The target is a PIN domain-containing protein from cyanobacteria of the order Nostocales, and the sequence used here may be just one domain of it. The site in question is made of helices and neighboring loops, with a mix of hydrophobic and polar side chains.

Target sequence: MRLEGRIKQAFPSALIVVPENIVQLMTNHPNDRHVLAAAVVAKANIIVTSNLKHFQDRDLAPWQIQAKSPDEFLTELYYLYPEQVIEVLQLQSQSLKKPPMSFIELLELLSREAPRFTSNIKSQI

The binder is a nanobody (VHH), which starts as: QVQLVESGGGLVQAGGSLRLSCAASGFTGSIDFMAWYRQAPGKEREWVAAIFIDGDVIRYADSVKGRFTISRDNAKNTVYLQMNSLKPEDTAVYYCNVVVITRGADYWDYWGQGTQVTVSA

The two are predicted to dock like this:
Amino acid sequence: MRLEGRIKQAFPSALIVVPENIVQLMTNHPNDRHVLAAAVVAKANIIVTSNLKHFQDRDLAPWQIQAKSPDEFLTELYYLYPEQVIEVLQLQSQSLKKPPMSFIELLELLSREAPRFTSNIKSQI
Amino acid sequence: QVQLVESGGGLVQAGGSLRLSCAASGFTGSIDFMAWYRQAPGKEREWVAAIFIDGDVIRYADSVKGRFTISRDNAKNTVYLQMNSLKPEDTAVYYCNVVVITRGADYWDYWGQGTQVTVSA
Repeated sequence: MRLEGRIKQAFPSALIVVPENIVQLMTNHPNDRHVLAAAVVAKANIIVTSNLKHFQDRDLAPWQIQAKSPDEFLTELYYLYPEQVIEVLQLQSQSLKKPPMSFIELLELLSREAPRFTSNIKSQI
Repeated sequence: QVQLVESGGGLVQAGGSLRLSCAASGFTGSIDFMAWYRQAPGKEREWVAAIFIDGDVIRYADSVKGRFTISRDNAKNTVYLQMNSLKPEDTAVYYCNVVVITRGADYWDYWGQGTQVTVSA
């Protein structure tokens, strides 16, 4: 599976309009049932969220979906696709203009939310 | 041509039972979700029950829990609503809804024409 395919499995569009009957079938925290329903419609396997308490394993298991923090998800992507992840980050740093960022500066910004991910990359460069 | 045909409605005394059927035809792929909705005169349509077709997840509106049971026959692409202990407030047109999830996080939903349920005192 290509990197793009794995990202699409984890990051469904935030603008997905979901049918009411799917939202009603969700049992996770009421404020985030529309998020889980969107993941079900998108056929996603992973929800990436910092708010893991709203996505308990028992509520996700019937849908074969897992919740992962941004740090955990990005760390796993790096292990699976290390060269591609670095390439994407280098391209992103090169495209940033407000303000411009070096690759290392981008890693420092990301480390606030994804400390293991960025630490792993820094150890390899 | 996709069609949903509801049947089994009718007039019944309070405390009685009815079994609604929704037969789905013309679908070329798997149906993912089926649901029952109802609409009483002068009221908004309301959700009654839903099923994920793999049969692992079923939910009911609070007003019908313990009285209504949703089930299915996948060989016939048919969903049933067994309605027991019927009350006059259950009087409504009952609609079947089907959702098919497609590629790209998209979906189609389909509605039947409805079947009348009337519960007399």

Residues are numbered sequentially along each chain, not by an antibody scheme. Every structure and outcome here is a model's prediction, untested at the bench. At each step, a script makes one or two substitutions in the best design so far, called the reference.

We begin with F33H, in the binder's CDR1. The model cannot place the starting nanobody on the target with confidence, so F33 has no reliable contacts. The variant ranks lower and is dropped. Its placement is uncertain too, which leaves no contacts to explain the difference.

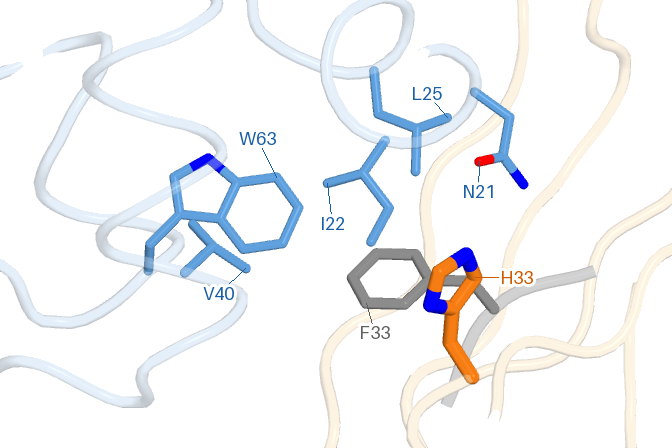
F33H with target N21, I22, L25, V40 and W63; in the close-ups, the old side chain is gray, the new one orange and the target's residues blue. Dashes in these pictures mark polar contacts in a single prediction; only those that persist from model to model count as bonds in the text.

The next step pairs F52Y in CDR2 with V99I in CDR3, again with no dependable picture of what the old residues touch. The result is a better predicted binder and becomes the reference. The nanobody now settles into a defined position, with Y52 against target W63 and I99 against target P19. An added hydroxyl or a larger aliphatic side chain may improve the fit, but the two effects cannot be separated.

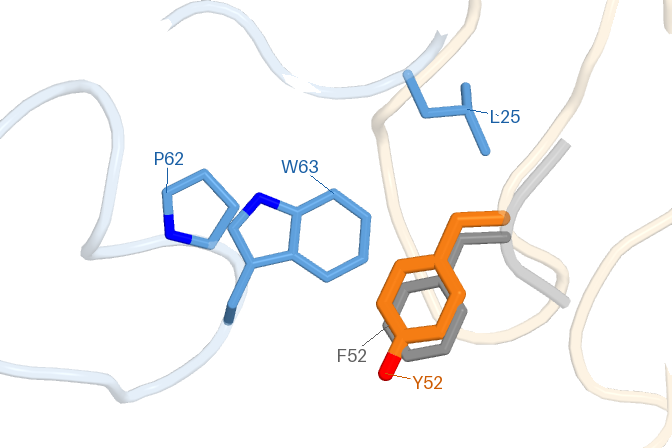
F52Y beside target L25, P62 and W63.

F33Y adds a hydroxyl to a ring that, in the new reference, rests on target I22, L25 and W63. The calculation favors it, and it is carried forward. The pose shifts, and Y33 lies against target N21, I22 and L25. Binder Y37 gains a hydrogen bond to target N21, and binder Y52 picks up target I22 and V40. In exchange, binder A35 and A50 lose their packing on target N21 and L25, respectively, and binder R59 loses a hydrogen bond to the backbone of target Q24. The benefit probably comes from this reseating of the whole interface.

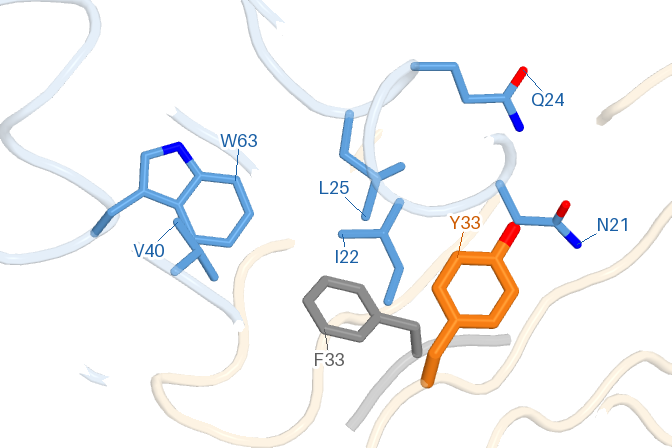
F33Y among target N21, I22, Q24, L25, V40 and W63.

In CDR2, D54L replaces an aspartate that forms a salt bridge with target K43. The design ranks about the same, so the reference keeps D54. The leucine finds no lasting partner on the target. The salt bridge seems to add little, perhaps because water competes well for both charges.

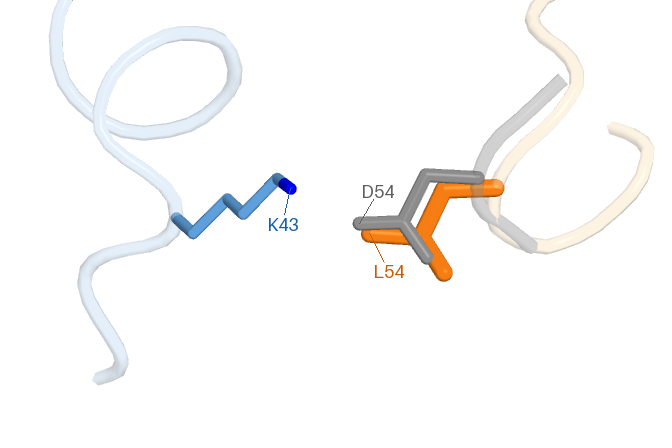
D54L with target K43.

Y52W and I101A come next. Y52 sits among target I22, L25, V40 and W63, while I101, in CDR3, leans on target V41. This variant is a far poorer predicted binder and is set aside. The model no longer finds a convincing placement for it. The bigger ring may crowd its neighbors, the alanine may leave target V41 uncovered, or both.

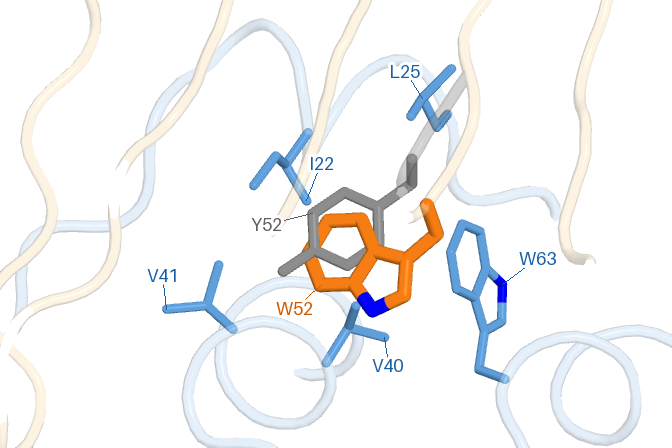
Y52W surrounded by target I22, L25, V40, V41 and W63.

Y52H changes the same tyrosine, this time alongside V57I, at a CDR2 valine that touches target P62 and W63. The pair ranks far lower, and the reference stands. With the binding geometry now uncertain, any reason is a guess: histidine may be too small and polar for that hydrophobic patch, or isoleucine too bulky for the space at binder position 57.

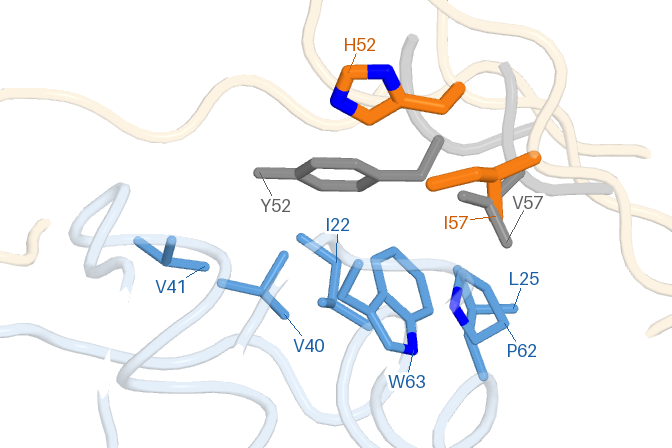
Y52H and V57I overlaid on the reference pose, with target I22, L25, V40, V41, P62 and W63.

Another step combines Y33R with Y107S. Y33 covers target N21, I22 and L25, and Y107, in CDR3, lies over target V17 and P19. By the model, the variant is much less likely to bind, and it is not kept. It has no well-defined position on the target. Trading two broad rings for a flexible charged chain and a small polar one plausibly removes too much packing surface.

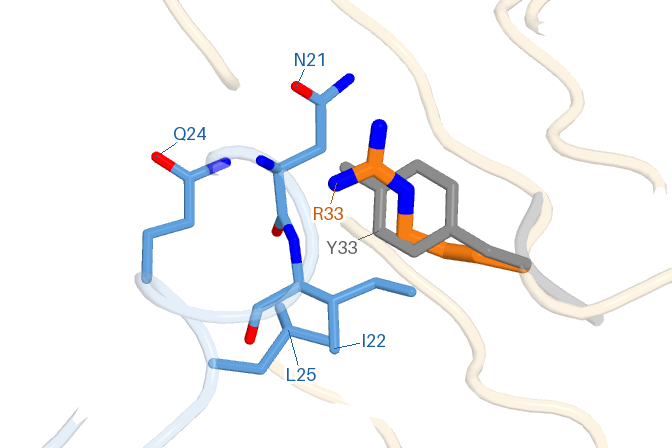
Y33R overlaid on the reference pose, near target N21, I22, Q24 and L25.

Y52L and I99L put leucine in place of both the tyrosine on the hydrophobic patch and the isoleucine that meets target P19 and N21. The calculation strongly disfavors the pair, which is discarded. No reliable complex emerges. Since leucine is itself hydrophobic, shape or some other specific feature probably matters at one or both positions.

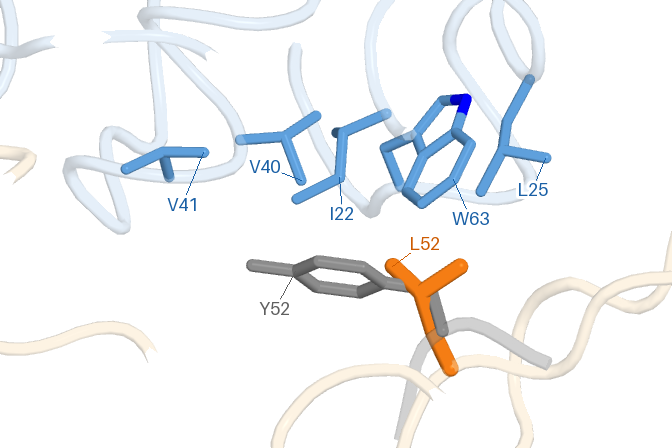
Y52L overlaid on the reference pose, with target I22, L25, V40, V41 and W63.

Then come V57F and G104L. V57 contacts target P62 and W63, whereas G104, in CDR3, has no consistent contact with the target. The variant underperforms badly in silico, leaving the reference unchanged. Its docking is uncertain. Phenylalanine could be too large for the valine's place, or CDR3 could need the backbone freedom that glycine provides.

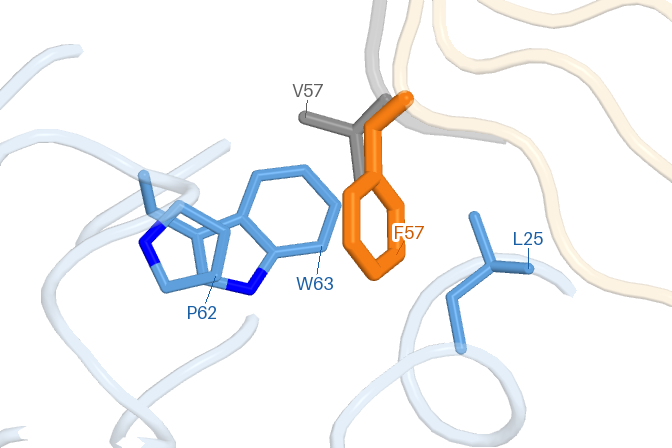
V57F next to target L25, P62 and W63.

Y33Q with D54Y alters the ring over target N21, I22 and L25 and the aspartate paired with target K43. This design ranks far lower and is dropped, and the model cannot settle on where it sits. Losing the salt bridge was tolerated in D54L, so suspicion falls on the missing ring at position 33, although a bulky tyrosine at 54 could also be responsible.

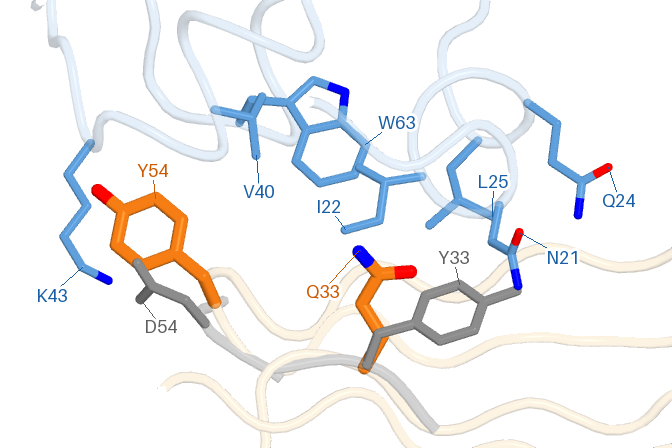
Y33Q and D54Y overlaid on the reference pose, with target residues including N21, I22, L25 and K43.

G55N in CDR2 and W108Y in CDR3 change two residues that have no steady hold on the target. The variant outperforms the reference in silico, and both substitutions are carried forward. N55 rests against target W63 and hydrogen-bonds to its backbone and to target Q64, while Y108 still makes no regular contact. The new polar contacts are an appealing explanation, since an amide can both donate and accept hydrogen bonds, but neither substitution is tested alone.

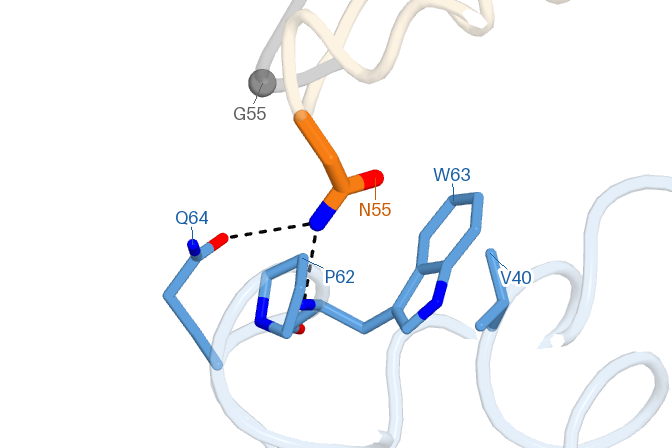
G55N with target V40, P62, W63 and Q64.

D109Q lengthens and neutralizes a CDR3 residue that only grazes target N21. The ranking is essentially unchanged, and D109 stays. Q109 does form a hydrogen bond to target N21, but that may only repay the cost of shedding water and fixing a flexible side chain in place.

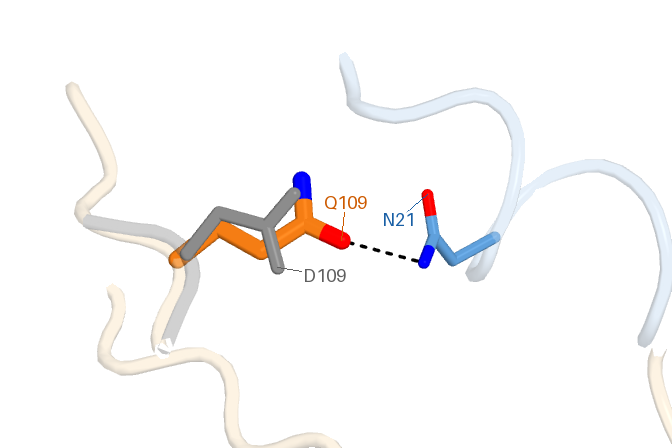
D109Q beside target N21.

I99Y introduces an aromatic ring where isoleucine fits against target P19 and N21. The model finds this design much less likely to bind, so I99 is retained. The nanobody no longer has a trustworthy pose. Because the substitution is made alone, the loss belongs to position 99, where there is probably too little room for tyrosine.

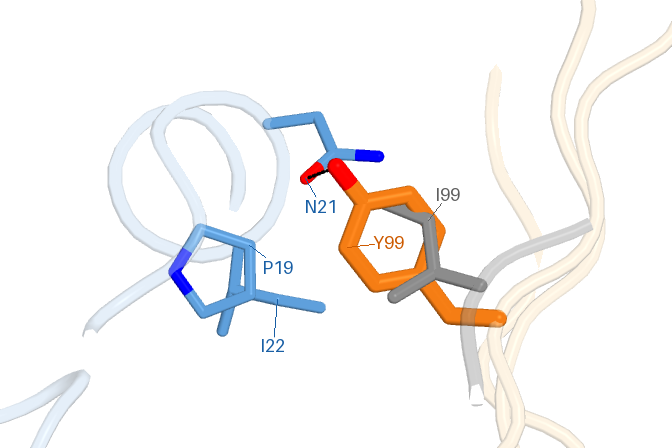
I99Y with target P19, N21 and I22.

D54E and N55Y act on adjacent CDR2 residues, the first paired with target K43 and the second hydrogen-bonded to target Q64 and the W63 backbone. The variant ranks about level with the reference and is not adopted. E54 preserves the salt bridge, while Y55 gives up the hydrogen bonds and lies against target W63 and Q64. Packing may be able to stand in for polar contacts here.

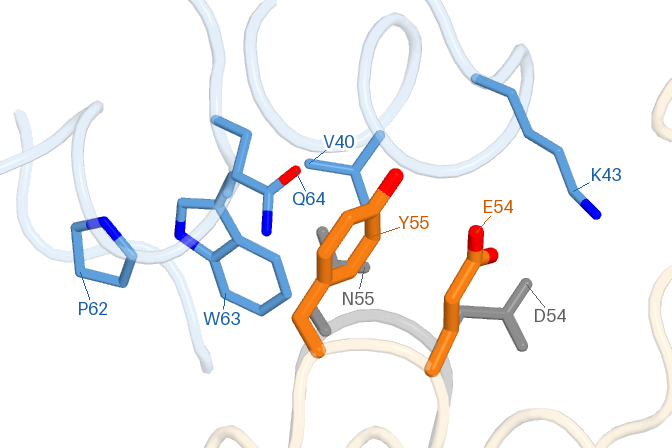
D54E and N55Y with target V40, K43, P62, W63 and Q64.

A50K and D106K add two lysines. A50, in CDR2, just brushes target L25, and D106, in CDR3, has no stable partner on the target. The design is a far poorer predicted binder and is rejected. K50 reaches target L25 and hydrogen-bonds to target Q24, while K106 remains unengaged. However, the binder's framework residues Y37 and W47 lose their contacts with target Q24, and N55 loses its bond to the backbone of target W63. The long lysine at 50 may displace more useful interactions than it makes, though the charge reversal at 106 could contribute.

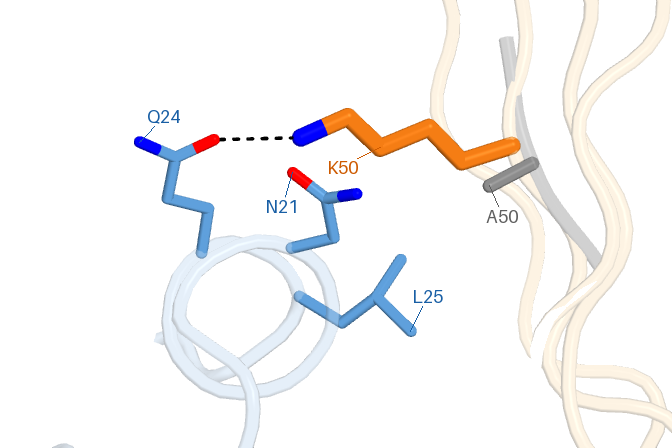
A50K near target N21, Q24 and L25.

Y52W returns, now with Y107E. In the reference, Y52 contacts target I22, L25, V40 and W63, and Y107 covers target V17 and P19. The combination is strongly disfavored by the calculation and is not kept. W52 holds the same partners as the tyrosine, but E107 retains only target P19. The salt bridge to target K43 passes from binder D54 to D32, and Y33 gains a hydrogen bond to the backbone of target N21. N55 exchanges its bonds to target W63 and Q64 for one to the backbone of target P62. Glutamate is likely a poor match for a nonpolar surface, yet both designs containing W52 rank far lower, so the tryptophan may share the blame.

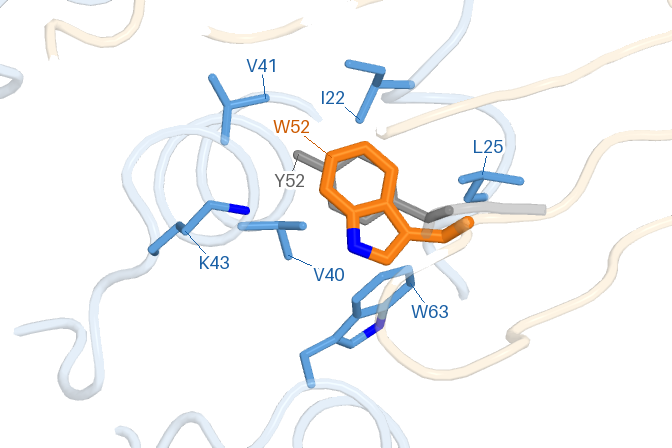
Y52W with target I22, L25, V40, V41, K43 and W63.

The best design overall carries F33Y, F52Y, G55N, V99I and W108Y. It ranks far above the starting nanobody, and the model has moderate confidence in its interface.

Final sequence: QVQLVESGGGLVQAGGSLRLSCAASGFTGSIDYMAWYRQAPGKEREWVAAIYIDNDVIRYADSVKGRFTISRDNAKNTVYLQMNSLKPEDTAVYYCNVIVITRGADYYDYWGQGTQVTVSA

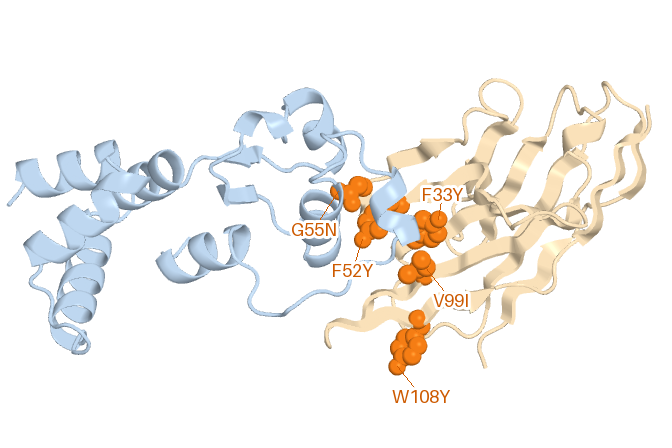
The whole final complex, with the target in pale blue, the binder in pale orange and the side chains that differ from the start as orange spheres.

Against this target, the predictions favor an aromatic center, with binder Y33 over target N21, I22 and L25, and binder Y52 on target I22, L25, V40 and W63. Around it they favor closely fitting nonpolar surfaces: V57 on target P62 and W63, I99 on target P19 and N21, I101 on target V41, A105 on target I16, and the ring of Y107 on target V17 and P19. Much of the support comes from paired substitutions, and A105 is never varied, so the pattern is firmer than most single assignments.

Polar contacts complete the modelled interface. Binder Y37 and N97 hydrogen-bond to target N21, Y37 and W47 engage target Q24, and R59 bonds to the backbone of target L25. Binder positions 54 and 55 look more forgiving: the salt bridge to target K43 appears dispensable, and either asparagine or tyrosine can lie along target W63 and Q64.

The predictions argue against a large ring at binder position 99 and, less directly, against replacing the tyrosines at 33, 52 and 107, trimming 101, enlarging 57 or putting a long charged side chain at 50. They favor designs that add contacts at the edge while leaving the central packing intact.